The target is a MaoC-like domain-containing protein from unclassified Candidatus Melainabacteria.

Target sequence: MAYKINQEITPFQIEVDKYRPCYYAGASGDFNPIHIDNDFAKAVGLGGVILHGLCTMAYVYRAVMNNKDPEKLKKIKARFKGMVRPNDKLTVSGKVTAIENNLATIDLLATNQKNEHIITNACAAIEI

Starting nanobody, numbered straight along the chain like the target: EVQLVESGGGLVQAGGSLRLSCVASGISLHLYSVAWYRQPPGNERDWVATINFDTQYYADSVKGRFTVSRDNAKNTLYLQMNSLEPEDTATYYCWDAYNRIWGQGTLVTVSS

Computed backbone of the complex, before any changes:
Amino acid sequence: MAYKINQEITPFQIEVDKYRPCYYAGASGDFNPIHIDNDFAKAVGLGGVILHGLCTMAYVYRAVMNNKDPEKLKKIKARFKGMVRPNDKLTVSGKVTAIENNLATIDLLATNQKNEHIITNACAAIEI
Amino acid sequence: EVQLVESGGGLVQAGGSLRLSCVASGISLHLYSVAWYRQPPGNERDWVATINFDTQYYADSVKGRFTVSRDNAKNTLYLQMNSLEPEDTATYYCWDAYNRIWGQGTLVTVSS
Repeated sequence: MAYKINQEITPFQIEVDKYRPCYYAGASGDFNPIHIDNDFAKAVGLGGVILHGLCTMAYVYRAVMNNKDPEKLKKIKARFKGMVRPNDKLTVSGKVTAIENNLATIDLLATNQKNEHIITNACAAIEI
Repeated sequence: EVQLVESGGGLVQAGGSLRLSCVASGISLHLYSVAWYRQPPGNERDWVATINFDTQYYADSVKGRFTVSRDNAKNTLYLQMNSLEPEDTATYYCWDAYNRIWGQGTLVTVSS
């Protein structure tokens, strides 16, 4: 499918399962207690357990790729801004902002159910 | 170029209803998540409701009383507020996270 400037990607929506941080800890081997232990996460000022940033990045990657050829993804970047918590409803969306040299640049947005940013400075470049 | 303009605020007695509107230009509301926030006098802005495609989310304090919706043809977001209480007194704002734009706000005053 051809990309056009101002074309919007199909939004990617996912609910963070209550136990997703625990499941991801098991899968990734990252057992930092901020992802597992509510009492510990509260004690260090996080208000409760949070999802791993790499899991959030995986959702952003899935939104951009949407079953496309992974070799066409030339760049993906984002900075984590907001914490992602159990039961959050996340939306990843984006808009094509440039097409140059057979590359489409997509400006990306990820927000929670309160429409708060969870990433910032986010974009991807896809070979067309 | 992106603008959000709220309207429909006013003075209403407790138990009454109001419908707020947020008219957008420069962005298509049906393709992006847009939210209502409110700022009670002397307080920070609080989240009220979000519409994200066909999905609506509500703060617990307004669930069952407020309904968020949109009219794609008019590029307008609505907030239907029923069973209003004095605690709902606030300036109500639209928030577009994509462009990082707030509207100017519309004041709702609920008297007892």

All structures and binding effects here are computed rather than measured, and they could be mistaken.

Could you help me understand how the swap L29F affects the binder's recognition of the target? Recognition is predicted to improve. Position 29 lies in the binder's CDR1 loop, where neither leucine nor phenylalanine keeps a steady hold on the target in this design. The larger ring may help shape the loop, but the contacts do not explain the gain. This variant becomes the running best.

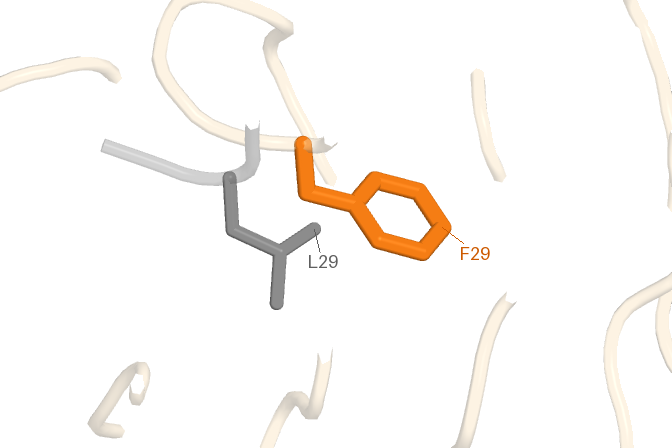
Close-up of L29F, with the old side chain gray and the new one orange; target residues, blue in these close-ups, are too distant to be drawn here. Here and below, any dashes link polar atoms that lie close in one sampled model; only those that persist from model to model count as bonds in the text.

What do Y98N and R100K, made together in CDR3, do to binding? They are predicted to impair it. The binder's Y98 rests against target K95 and L109 and hydrogen bonds to D107, whereas the shorter asparagine reaches only L109. At binder position 100, lysine still leans on target H117 but lacks arginine's hydrogen bond to it. Either loss could matter, and neither swap is kept.

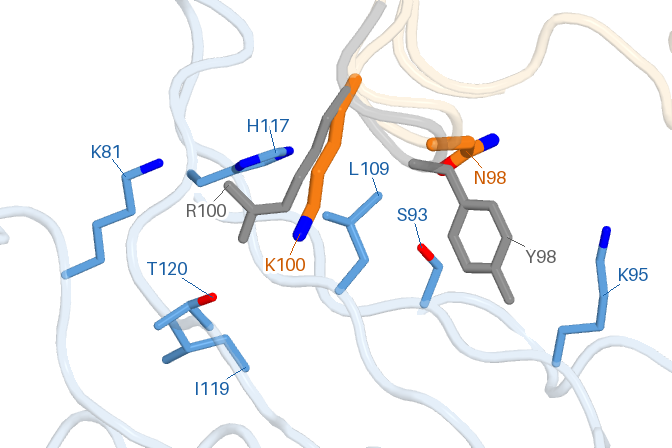
Close-up of Y98N and R100K with target K81, S93, K95, L109, H117, I119 and T120.

Could you check whether Y32E in CDR1 with F53R in CDR2 gives the target a stronger partner than the running best? No, the prediction is a weaker one. The binder's Y32 lies against target K95 and hydrogen bonds to it, while its F53 covers target P11 and T91. With charges replacing both rings, the nanobody docks differently: its E32 finds no lasting contact, and its R53 forms a salt bridge with target D30 and touches target N32. The original site probably depends on at least one of the rings, so the running best stands.

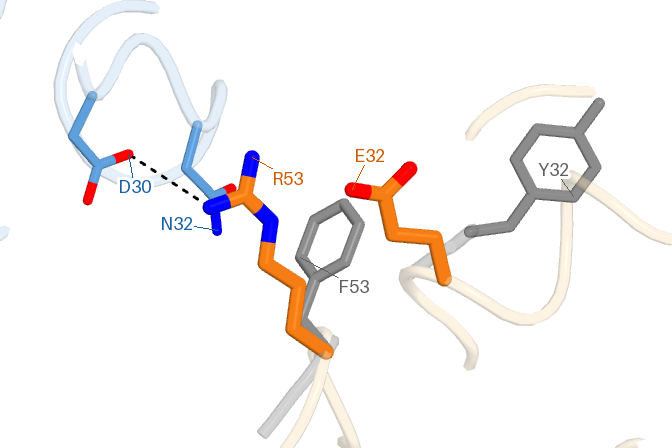
Close-up of F53R and Y32E with target D30 and N32, the old binder laid onto the new pose.

Would the V34R variant be expected to bind less well than the running best? No, better binding is predicted. Valine and arginine at this CDR1 position both only graze target N115, so no new contact accounts for the improvement. The effect may be indirect, and V34R joins L29F in the running best.

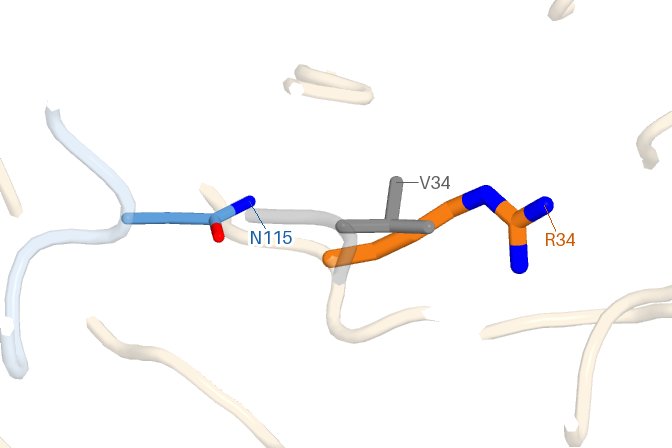
Close-up of V34R with target N115.

How does Y32F affect recognition of the target? Modelled recognition improves. In the running best, the binder's Y32 touches target E8 and hydrogen bonds to it. Phenylalanine gives up that bond but settles across target E8, S93, G94 and L109, which suggests that this patch suits a plain nonpolar ring.

The rest of CDR1 adjusts too. The binder's F29 now meets target K95, and the backbone of its H30 and L31 hydrogen bonds to target E8, although its S33 loses a hydrogen bond to target N115. Y32F is carried forward.

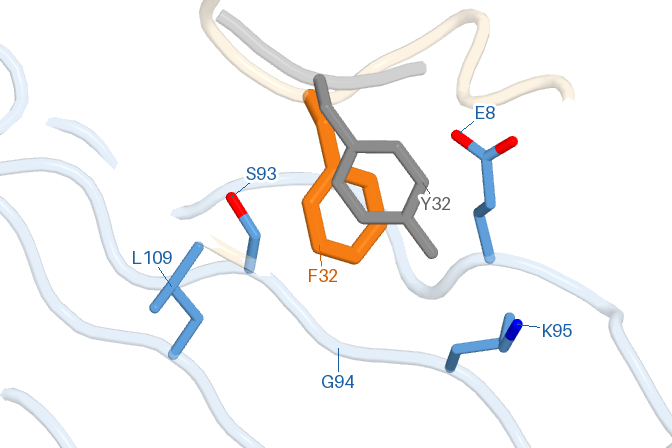
Close-up of Y32F with target E8, S93, G94, K95 and L109.

What does S33G, next along CDR1, do to binding? It leaves predicted binding about unchanged. The binder's S33 now holds target N115 through its backbone, and glycine does the same, so the side chain appears dispensable. Elsewhere, binder T50 gains contact with target N115 while binder A97 slips off target L109. The running best keeps its serine.

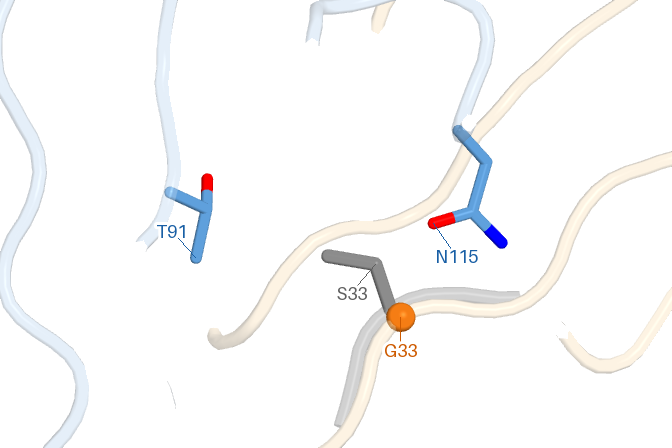
Close-up of S33G with target T91 and N115.

Does N52A in CDR2 give the target a stronger partner? No, the computed result is a roughly equivalent one. The binder's N52 hydrogen bonds to target T91, and the alanine variant instead has a backbone hydrogen bond to target Q13. A small residue seems to fit here, with one bond perhaps making up for the other. The swap is not adopted.

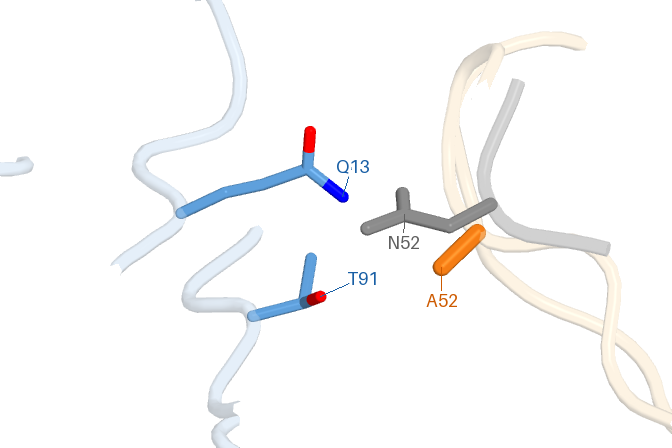
Close-up of N52A with target Q13 and T91.

Is the Y98F variant predicted to bind less well than the running best? Yes, far weaker binding is expected. This CDR3 tyrosine lies on target K95, D107 and L109 and hydrogen bonds to D107. Phenylalanine stays on K95 and L109 but loses D107, and the binder's F32 also comes away from target L109.

The same removal of a hydroxyl that helps at binder position 32 is costly here, probably because this one anchors the ring to a carboxylate. The tyrosine stays.

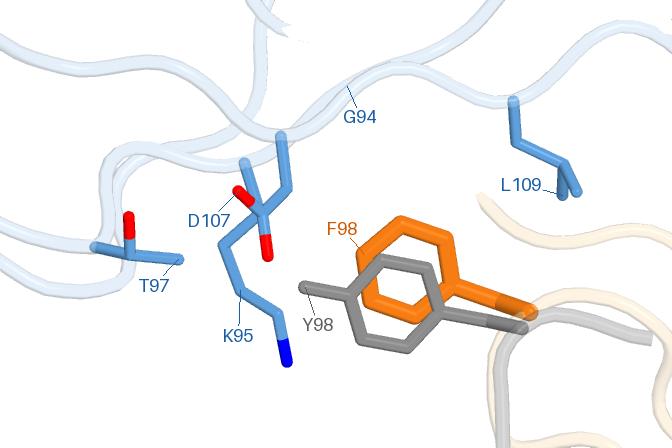
Close-up of Y98F with target G94, K95, T97, D107 and L109.

What is the effect of S28Y in CDR1 on recognition? Recognition is predicted to suffer badly. The binder's serine just brushes target E8, and the much larger tyrosine finds no steady partner. Over in CDR3, binder A97 loses its contact with target L109, and Y98 no longer rests against target D107. The bulk may disturb how the loops sit together, and the swap is dropped.

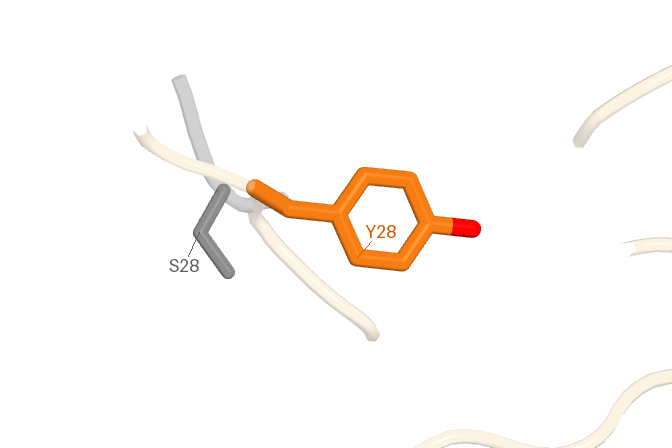
Close-up of S28Y, with no target residue near enough to be drawn.

What does F29Y do to binding? In the model, binding stays much the same. The binder's F29 leans on target K95, while tyrosine has no consistent contact with the target. That touch therefore seems to count for little, and the running best retains phenylalanine.

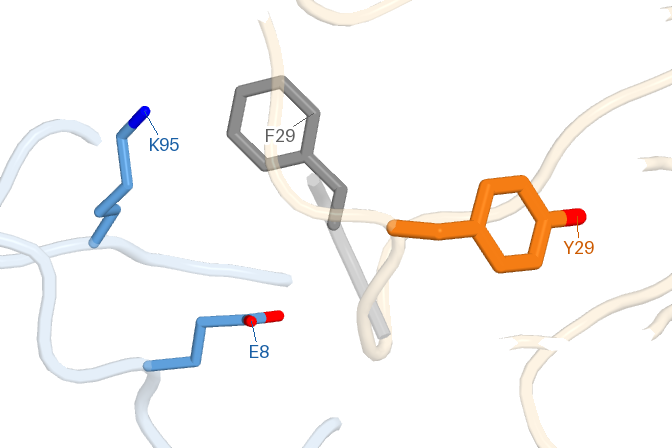
Close-up of F29Y with target E8 and K95.

Could you check whether L31R in CDR1 together with Y98F in CDR3 makes a stronger partner for the target? No, a weaker one is predicted. The binder's L31 nestles against target E8 and P11. Arginine trades that for a salt bridge with E8 and preserves the backbone hydrogen bond. The binder's F98 still covers target K95, D107 and L109, but cannot hydrogen bond to D107.

Binder S33 and T50 gain contacts with target N115, while F29, H30 and F32 lose theirs with target K95, E8 and L109 respectively. Given how Y98F fares alone, the missing hydroxyl is the likelier cause of the decline. The pair is set aside.

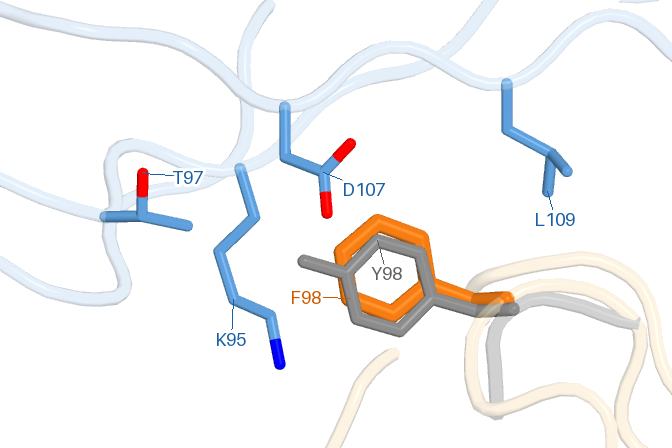
Close-up of Y98F with target K95, T97, D107 and L109.

Would the R100M variant be expected to bind less well than the running best? Yes, much weaker binding is predicted. This CDR3 arginine sits against target H117 and near target K81, so removing its positive charge might seem a way to ease repulsion. Methionine keeps the H117 contact, and binder S33 regains a hydrogen bond to target N115, but binder W95 loses its touch on H117. Arginine may help hold CDR3 in place, though the contacts only partly explain so large a drop. It remains in the running best.

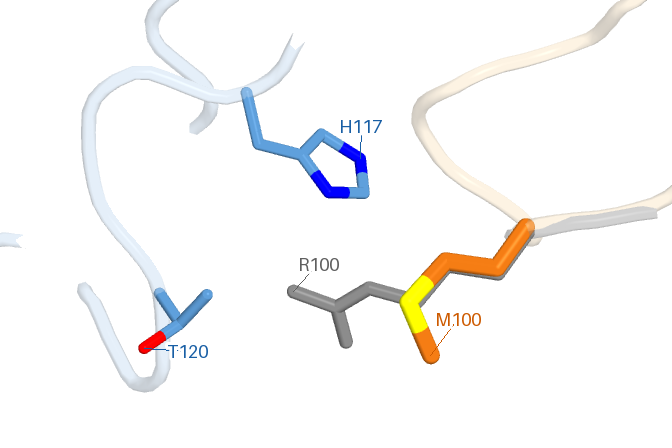
Close-up of R100M with target H117 and T120.

How does R100F affect recognition? Predicted recognition suffers greatly. Where the binder's arginine rests on target H117, a ring might be imagined stacking with the histidine, but the variant cannot be placed on the target with confidence. There are thus no new contacts to interpret. Together with the methionine result, this suggests that a hydrophobic side chain cannot stand in for arginine, which stays.

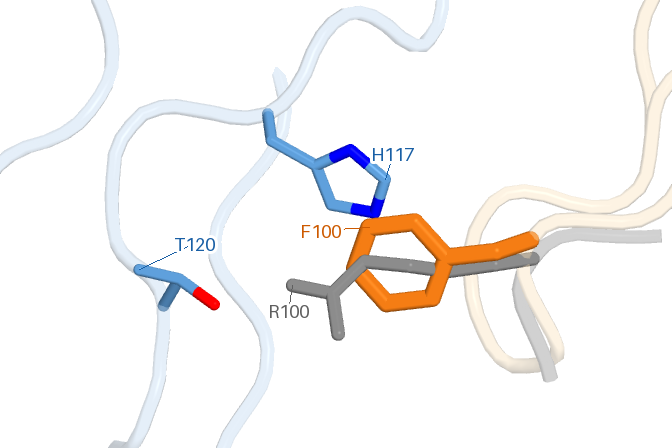
Close-up of R100F with target H117 and T120.

What does T55V in CDR2 do to binding? It sharply impairs computed binding. The binder's threonine only skims target Q13, and valine makes no lasting contact, although binder S33 picks up a hydrogen bond to target N115. The two side chains are similar in shape, so the hydroxyl may matter to the loop or its polar surroundings. The contacts leave the size of the loss unexplained, and threonine is retained.

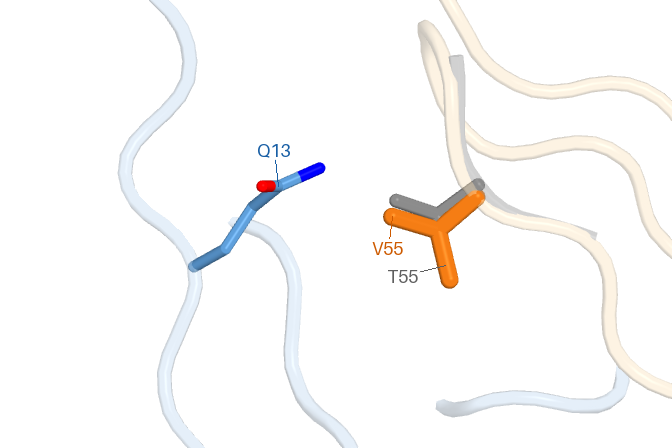
Close-up of T55V with target Q13.

Does N52Q give the target a stronger partner than the running best? No, a far weaker one is predicted. Glutamine keeps the hydrogen bond from binder position 52 to target T91 and adds bonds to target T111 and the backbone of N112, while binder T50 meets target N115. Yet in CDR1, F29 lets go of target K95, L31 of P11 and F32 of L109. The longer side chain may win its bonds by shifting the binder out of a better fit, and it is not kept.

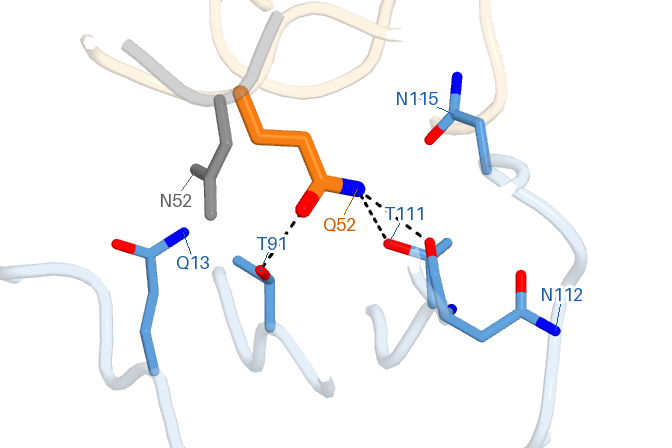
Close-up of N52Q with target Q13, T91, T111, N112 and N115.

Is the N52L variant predicted to bind less well than the running best? Yes, far weaker binding is expected. Leucine's side chain cannot replace the hydrogen bond from the binder's N52 to target T91, and no reliable pose emerges. Since alanine is tolerated and glutamine is not, the likely problem is extra bulk in a tight, polar spot. Asparagine stays.

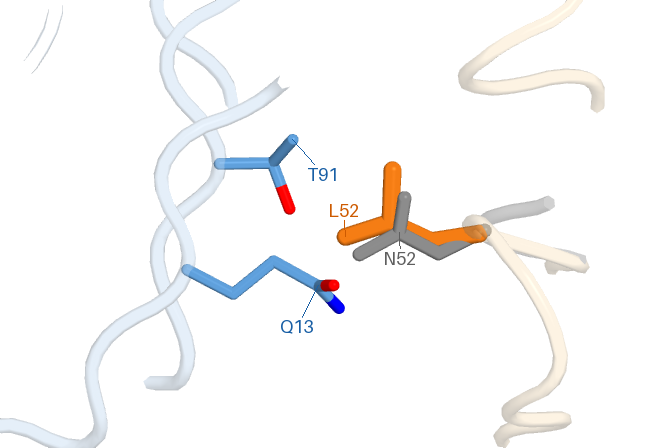
Close-up of N52L with target Q13 and T91, the variant laid onto the earlier design's pose.

Could you help me understand how L31R with S33G, both in CDR1, affects recognition? Recognition is predicted to improve. The binder's R31 exchanges leucine's contacts with target E8 and P11 for a salt bridge to E8. The backbone hydrogen bonds from binder position 31 to target E8 and from position 33 to target N115 both survive.

In CDR2, T50 meets target N115, N52 hydrogen bonds to target T111, and F53 reaches target S93. Against that, binder F29, H30 and A97 lose contacts with target K95, E8 and L109 respectively. Because S33G alone changes little, the salt bridge is a plausible source of the gain, but L31R is never tried by itself and the swaps may work together. Both are kept.

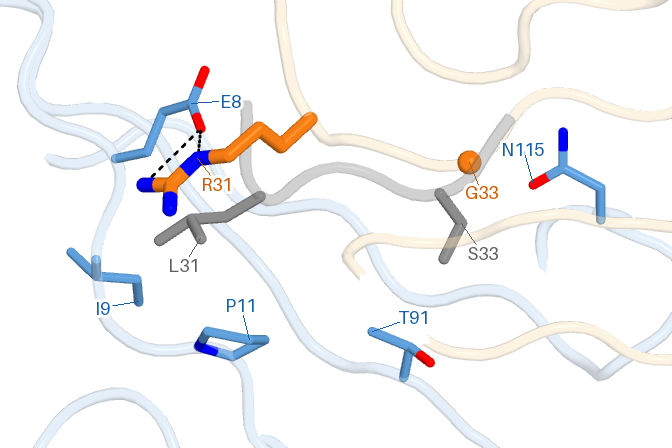
Close-up of L31R and S33G with target E8, I9, P11, T91 and N115.

That step yields the best design overall, carrying L29F, L31R, Y32F, S33G and V34R, all in CDR1. It is predicted to bind far better than the starting nanobody, with a confidently modelled interface.

Final sequence: EVQLVESGGGLVQAGGSLRLSCVASGISFHRFGRAWYRQPPGNERDWVATINFDTQYYADSVKGRFTVSRDNAKNTLYLQMNSLEPEDTATYYCWDAYNRIWGQGTLVTVSS

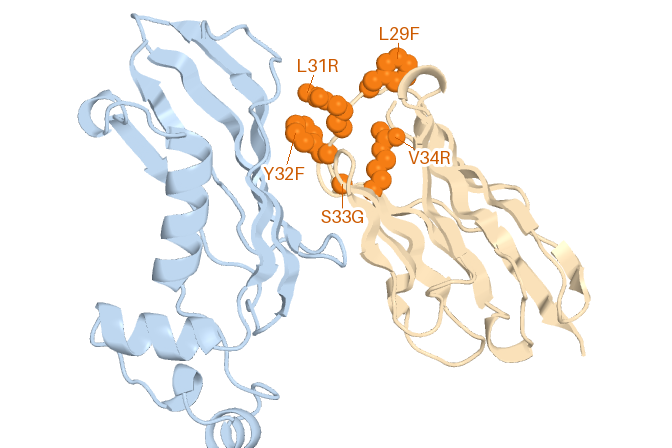
The whole final complex, with the target pale blue, the binder pale orange and the side chains that differ from the start as orange spheres.

What, then, does this target want from a binder? The predictions favor a nonpolar ring at binder position 32, spread over target E8, S93, G94, K95 and L109, and arginine at 31 to pair with target E8, at least alongside glycine at 33. They also favor F29 and R34 in the binder, for reasons the contacts leave open. In CDR3, they call for tyrosine at 98, whose hydroxyl can reach target D107, and arginine at 100 beside target H117. In CDR2, they prefer a compact asparagine or alanine at 52 near target T91, and threonine at 55 by target Q13.

The target's loop from Q113 to H117 is held by the binder's G33, A35, Y37, W47, T50, Y57, W95 and A97, through aromatic contacts and hydrogen bonds that involve the backbone. Binder F53 covers target P11 and S93. Most of these positions are never varied, so their importance is inferred from the modelled structure.

In the binder, the predictions argue against a large ring at 28, bulkier residues at 52, hydrophobic replacements at 55 or 100, losing the hydroxyl at 98, and trading the rings at 32 and 53 together for charges. They favor side chains that preserve the fit of the neighboring loops, even over ones that add hydrogen bonds.